# Side-chain replacements in a minibinder against a clostridial YokE-like PH domain

An exposed β-strand offers a binder backbone hydrogen bonds, but the surrounding side chains must also be accommodated. On the YokE-like PH domain-containing protein from Clostridium, such a strand lies among charged, aromatic and aliphatic groups. The chemical problem is to cover this mixed surface with contacts that repay the cost of removing its water.

Target sequence: MRKDIEDLIENLKLPTLGFESNYKCAEEYLTPDEKVLFIYPGSGGISEIKRDENFVPIQLNLENKKQGIFVITTNRIFHASSILGEGFEQIDKEEIVTYRAFKSQLAARIMEIFSNTRVLEVELSYKKQFVKAAGKAVMFLIDSESSSEI

Starting minibinder, 94 residues: MSEEERRLIELGEEFGEEIVRYFVGPDVKSARVRVRVSERRGVRGAFIEVNATDKRNNETEIAAFVPEKDLAEGTKSRRSRIRLIKRLFGRRNR

The predicted pose of the binder on its target:
Amino acid sequence: MRKDIEDLIENLKLPTLGFESNYKCAEEYLTPDEKVLFIYPGSGGISEIKRDENFVPIQLNLENKKQGIFVITTNRIFHASSILGEGFEQIDKEEIVTYRAFKSQLAARIMEIFSNTRVLEVELSYKKQFVKAAGKAVMFLIDSESSSEI
Amino acid sequence: MSEEERRLIELGEEFGEEIVRYFVGPDVKSARVRVRVSERRGVRGAFIEVNATDKRNNETEIAAFVPEKDLAEGTKSRRSRIRLIKRLFGRRNR
Repeated sequence: MRKDIEDLIENLKLPTLGFESNYKCAEEYLTPDEKVLFIYPGSGGISEIKRDENFVPIQLNLENKKQGIFVITTNRIFHASSILGEGFEQIDKEEIVTYRAFKSQLAARIMEIFSNTRVLEVELSYKKQFVKAAGKAVMFLIDSESSSEI
Repeated sequence: MSEEERRLIELGEEFGEEIVRYFVGPDVKSARVRVRVSERRGVRGAFIEVNATDKRNNETEIAAFVPEKDLAEGTKSRRSRIRLIKRLFGRRNR
């Protein structure tokens, strides 16, 4: 297992029992150049945002979330389904507009990462440390994209 | 800090307070809005971070980068602030 993932598991006390295949699935998508800032074996999905002529959303097509692995890296945010042959969804760091994290009705914590056209939605556990670590990682991506490379 | 930067921070703070009202509403117990001048892809704007706790101690966390042009237009009225929130987030209470 990658060192960056091992360190996150230890520091955050991430769930591991029954999730080895989820973490292994994440490693198959990762490139050598990207670093994992946050990882969580949870349900996730992506939805399209439809907008009117004033760019106000008129419809959000929500997909059912699927079991898998949620990953924030130095380059992107992605969710890979742990079900064989099922989807992979990502938002590149340059596409991130905003995020919101909040508590659902049943104490699960929801994180939504928004681009102009899509929302990646993931379920995290009730533990605040996971949401705070994920939020810090997303904020780092939004801020680090501000550096000029043109 | 320049006067232009101070104004951008003030606009961002006003917008952040509207975000608190929009997502947390009357149940807010405490909130922190932090704003700084930032630049993204050559465009100047405000990086806005909101942390709010409701009366049941549920936390809401939000961060966004908003270009100065959009923030200036979006904060002219409460209706404009709410429209900007809808543009960024898609809906009020998910």

Every structure and outcome described here is a model prediction, not an experimental result. Each trial makes one replacement in the incumbent, the best design so far, and is judged against it.

## Trial 1: N58V

Binder N58, in the third strand, only grazes target K103. Placed in the incumbent, N58V shifts predicted binding unfavorably. Valine packs against K103, so the contacts do not explain the loss; its branched, nonpolar side chain may suit this position poorly.

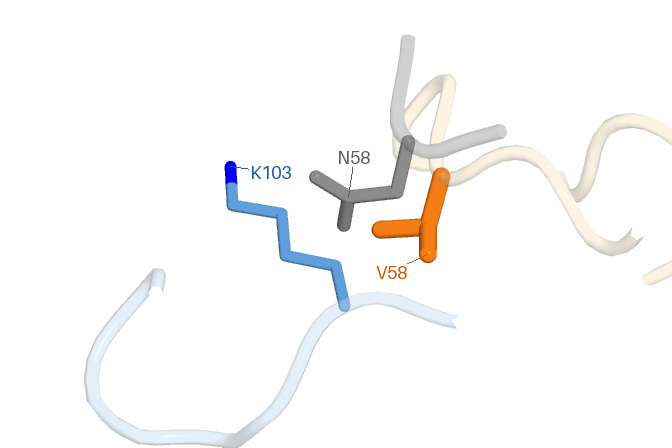
N58V beside target K103, with the old side chain in gray, the new one in orange and the target in blue. Dashes in these pictures mark polar contacts in a single prediction; the text counts only contacts that most of the models share.

## Trial 2: R40Y

Binder R40, in the first strand, hydrogen-bonds to the backbone of target K93 and I96 and rests against I142. R40Y is expected to lower affinity sharply. The model cannot place the variant with confidence. A rigid ring probably cannot reproduce the reach and multiple hydrogen-bond donors of arginine.

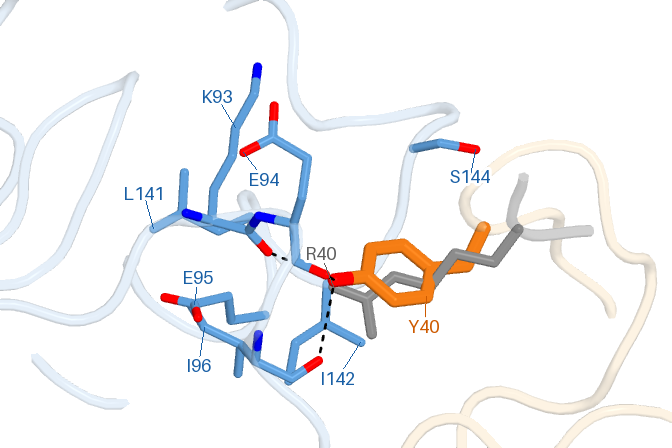
R40Y with target K93, E94, I96 and I142.

## Trial 3: E59I

In the binder's third strand, E59 lies against target K128 and forms a salt bridge with it. With isoleucine substituted, the binder is predicted to bind more loosely. I59 retains only the packing, and a nonpolar group may be a poor neighbor for this charged patch.

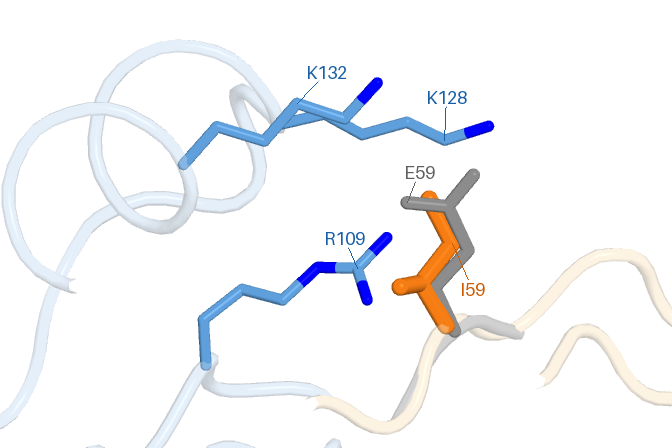
E59I with target R109, K128 and K132.

## Trial 4: R36F

Binder R36, in the first strand, forms a salt bridge with target D143. According to the model, R36F likely diminishes binding greatly. Phenylalanine finds no lasting contact with the target, which suggests that the ion pair is lost without compensation.

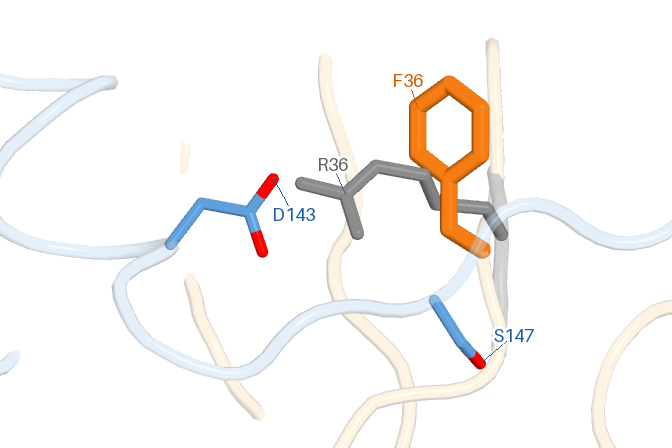
R36F with target D143 and S147.

## Trial 5: R41I

Binder R41 occupies a loop and brushes target E94. With R41I, predicted binding weakens. Isoleucine packs against E94, and binder L88 gains contact with target V97. These gains may be outweighed by the cost of placing hydrocarbon, instead of a positive charge, beside a carboxylate.

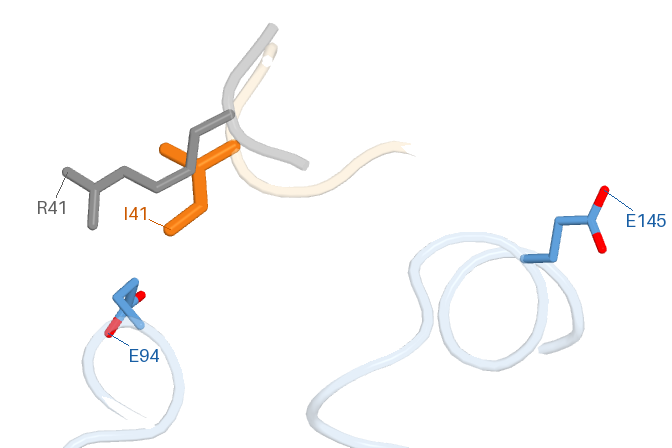
R41I with target E94 and E145.

## Trial 6: R91D

R91, in the binder's C-terminal loop, has only marginal contact with target L60. Introducing R91D into the incumbent moves computed binding in an unfavorable direction. Aspartate just reaches target R100 and forms no salt bridge despite the opposite charge. Such sparse contacts leave the loss unexplained.

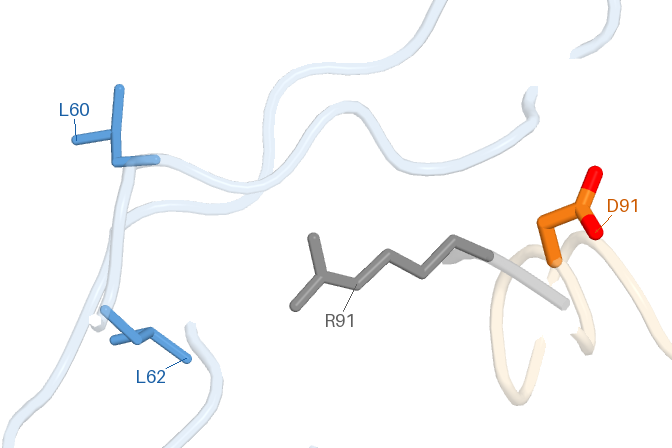
R91D with target L60 and L62.

## Trial 7: N58D

The incumbent is still the starting design, in which N58 lightly touches target K103. N58D is expected to leave affinity essentially intact. Aspartate packs against K103 and forms a salt bridge with it, while binder E61 gains a salt bridge to target K132 and binder N93 a hydrogen bond to target R100. The cost of desolvating these groups may cancel their attraction, and the replacement is not kept.

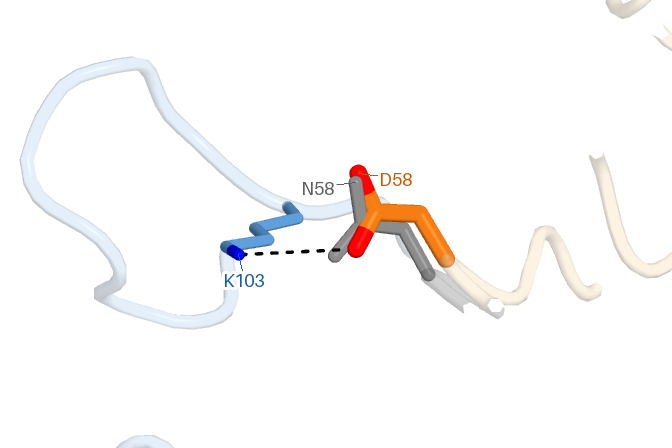
N58D with target K103.

## Trial 8: E61I

Binder E61, in the third strand, packs against and hydrogen-bonds to target Y99, while its backbone pairs with target A101. Once it carries E61I, the binder holds the target more loosely in the model. Packing and backbone pairing survive, but the hydrogen bond to Y99 disappears and binder R91 approaches the like-charged target R100. Either change could contribute.

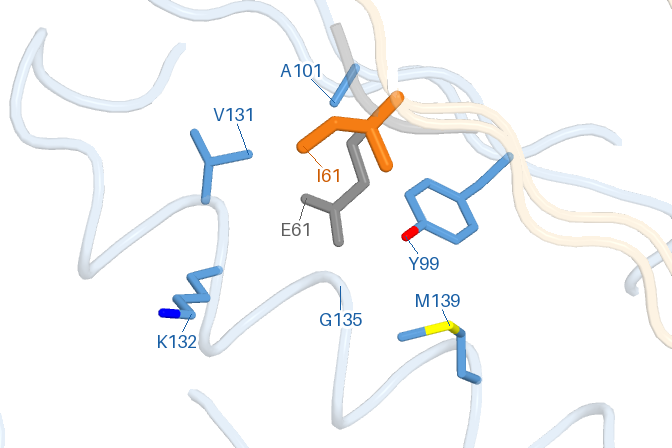
E61I with target Y99, A101, K132 and M139.

## Trial 9: E59D

This replacement shortens binder E59, which packs and pairs its charge with target K128. The model indicates that E59D likely has little effect on binding. Aspartate gives up the packing but forms salt bridges to both R109 and K128 of the target. A shorter polar side chain appears tolerable, and the incumbent stands.

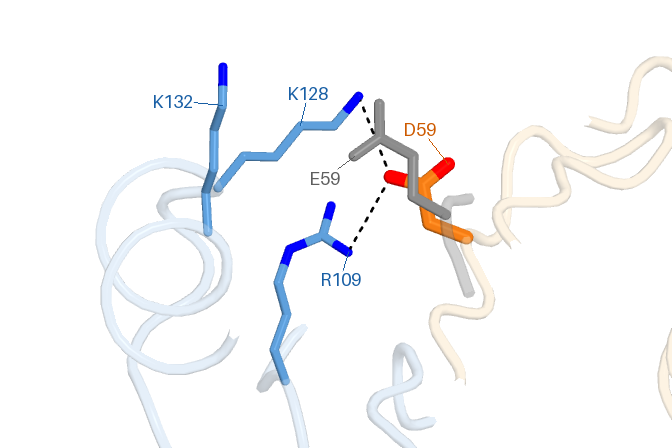
E59D with target R109, K128 and K132.

## Trial 10: N58Y

Tyrosine puts a large ring where binder N58 skims target K103. With N58Y, predicted binding holds steady. The ring lies against K103, and binder E61 gains packing and a salt bridge with target K132, but binder R92 comes near target R100. Attraction and repulsion may balance, and asparagine is retained.

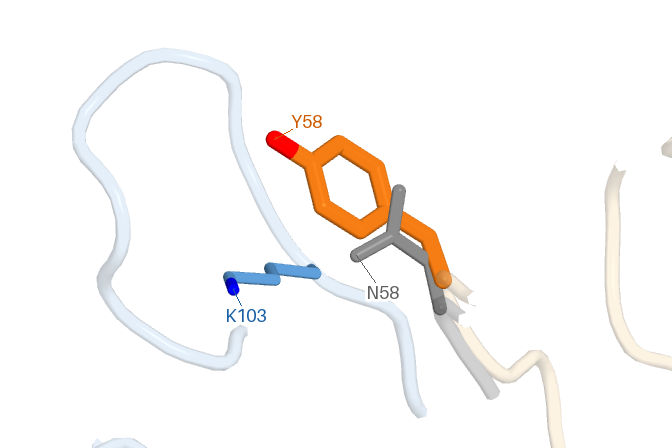
N58Y with target K103.

## Trial 11: A63V

Binder A63, in the third strand, makes backbone hydrogen bonds with target T98 and Y99 and fits against Y99 and M139. In the incumbent, A63V shifts modelled binding unfavorably. Valine preserves these contacts, but binder E49 loses its packing against target M139. The added methyl groups probably crowd a space that alanine already fills.

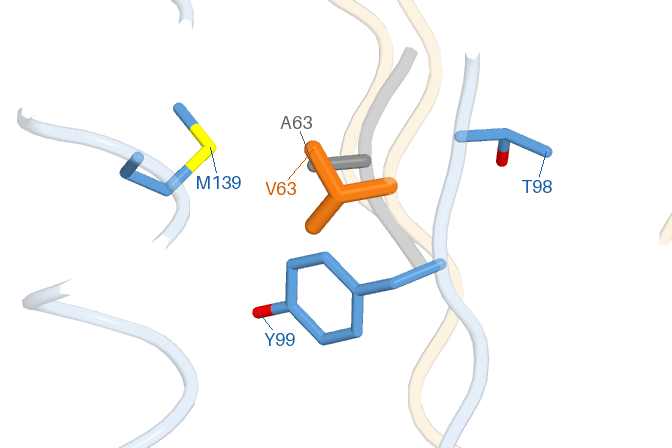
A63V with target T98, Y99 and M139.

## Trial 12: R92L

R92, in the binder's C-terminal loop, makes glancing contact with target R100. R92L is expected to raise affinity for the target. Leucine settles against P57, I58 and Q59 in a target loop. Burial of nonpolar surface plausibly explains the gain, even though binder R91 now lies near the positive charge of target R100. This variant becomes the incumbent.

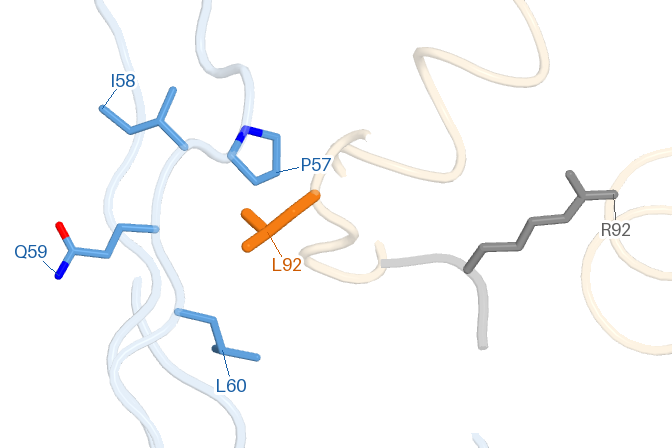
R92L with target P57, I58, Q59 and L60, the old binder superimposed on the new pose.

## Trial 13: E59R

In the new incumbent, binder E59 forms salt bridges with target R109 and K128 and packs against the latter. With arginine in its place, the binder is predicted to bind more tightly. The contacts do not explain this, since the salt bridges vanish and R59 sits near the like charge of K128.

The result cautions against blaming the predicted loss with E59I on a broken salt bridge alone. A preference for hydrophilic side chains of either charge would fit all the variants here, although only arginine is tested alongside R92L. E59R is carried forward.

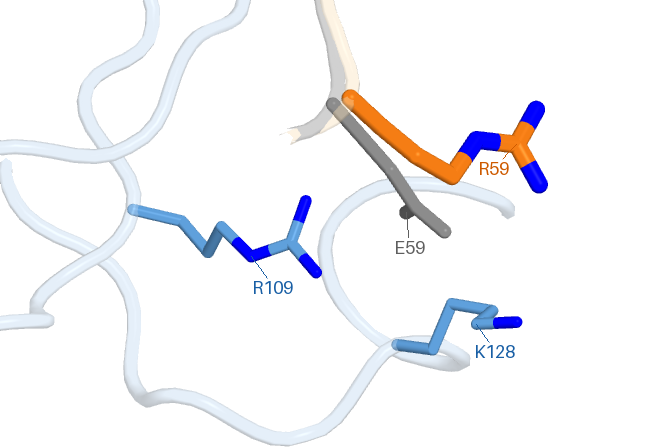
E59R with target R109 and K128.

## Trial 14: G90A

Binder G90, in the C-terminal loop, scarcely reaches target I49, R51, P57 and F114. By the model's account, G90A likely enhances binding. Alanine packs against I49 and F114. Its methyl group probably fills a small hydrophobic gap and may also restrain the loop. The incumbent now carries R92L+E59R+G90A.

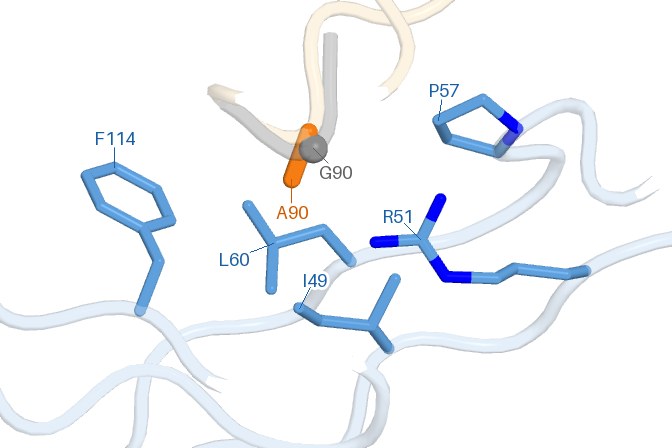
G90A with target I49, R51, P57 and F114.

## Trial 15: R87Y

R87, in the binder's third helix, makes a backbone hydrogen bond with target R51. With R87Y, computed binding stays about level. Tyrosine keeps that bond, packs against target R51 and F55, and hydrogen-bonds to target N116. Why the added contacts bring no advantage is unclear, and the replacement is not adopted.

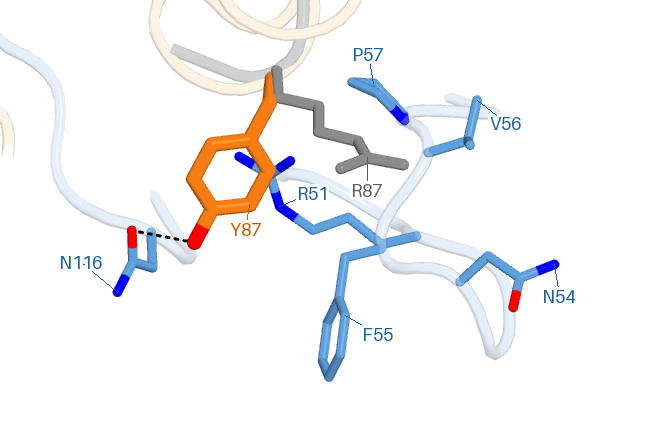
R87Y with target R51, F55 and N116.

## Trial 16: F89L

Binder F89, also in the third helix, rests on target T98, R100 and F114. Placing F89L in the incumbent shifts predicted binding for the worse. Leucine touches the same residues, while binder R83 gains contact with target V56 and binder N58 loses contact with target K103. A flat aromatic ring probably covers this patch better than a smaller, branched side chain.

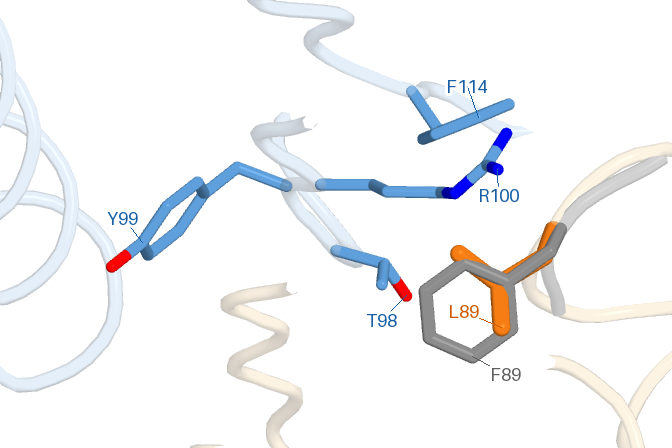
F89L with target T98, Y99, R100 and F114.

## Trial 17: R40M

In the incumbent, binder R40 hydrogen-bonds to the target backbone at K93, I96 and I142, packs against I142 and E145, and forms a salt bridge with E145. R40M is expected to reduce affinity greatly. Methionine keeps only the packing against I142. Together with R40Y, this suggests that bulk and flexibility cannot substitute for the charged, hydrogen-bonding guanidinium group.

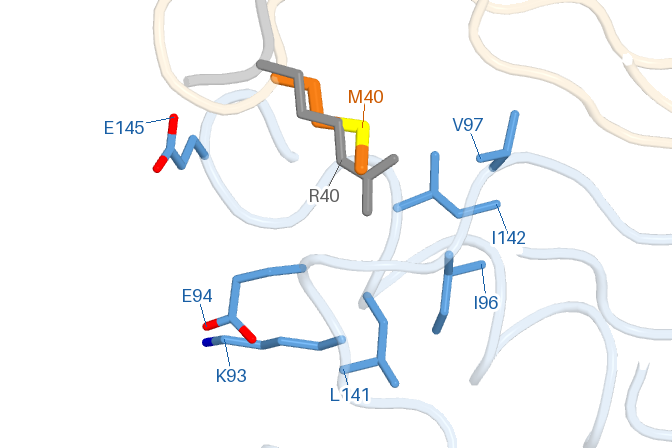
R40M with target K93, I96, I142 and E145.

## The final design

The best design is R92L+E59R+G90A. It is predicted to bind far better than the starting minibinder, and its interface is modelled with confidence.

Final sequence: MSEEERRLIELGEEFGEEIVRYFVGPDVKSARVRVRVSERRGVRGAFIEVNATDKRNNRTEIAAFVPEKDLAEGTKSRRSRIRLIKRLFARLNR

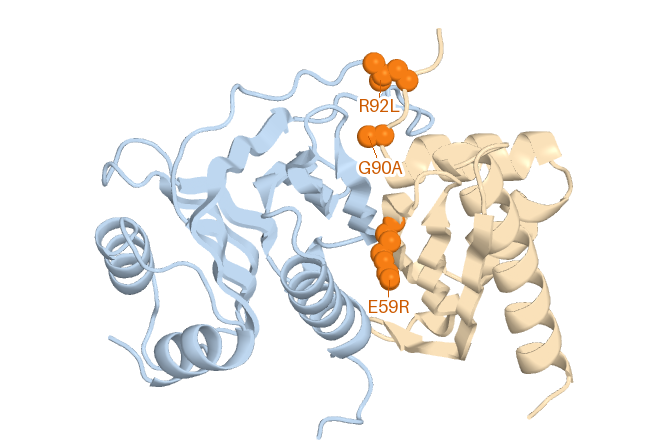
The final complex, with the target in pale blue, the binder in pale orange and the side chains of R92L+E59R+G90A as orange spheres.

## What the target wants from a binder

The predictions favor a paired strand at the center of the interface, with the backbones of binder E61, A63 and F65 bonded to target A101, Y99 and V97. Along this binder strand, the small alanine is preferred to valine at position 63, and glutamate to isoleucine at 61.

On one flank, the predictions favor arginine: binder R36 for target D143, and binder R40 for the target's backbone carbonyls and E145. Replacing either with the uncharged residues tried causes the largest predicted losses. Binder R41 likewise suits the acidic target E94 and E145 better than isoleucine does.

Toward the binder's C-terminus, well-fitted nonpolar groups are favored: an aromatic ring at 89 against target T98, R100 and F114, a methyl group at 90 against target I49 and F114, and leucine at 92 against target P57, I58 and Q59.

The predictions argue against valine at binder position 58, isoleucine at 59 and aspartate at 91. They also discourage judging a design by its contacts alone. Added interactions at binder positions 58 and 87 bring no predicted gain, whereas arginine is favored at 59 despite its positively charged neighbor on the target.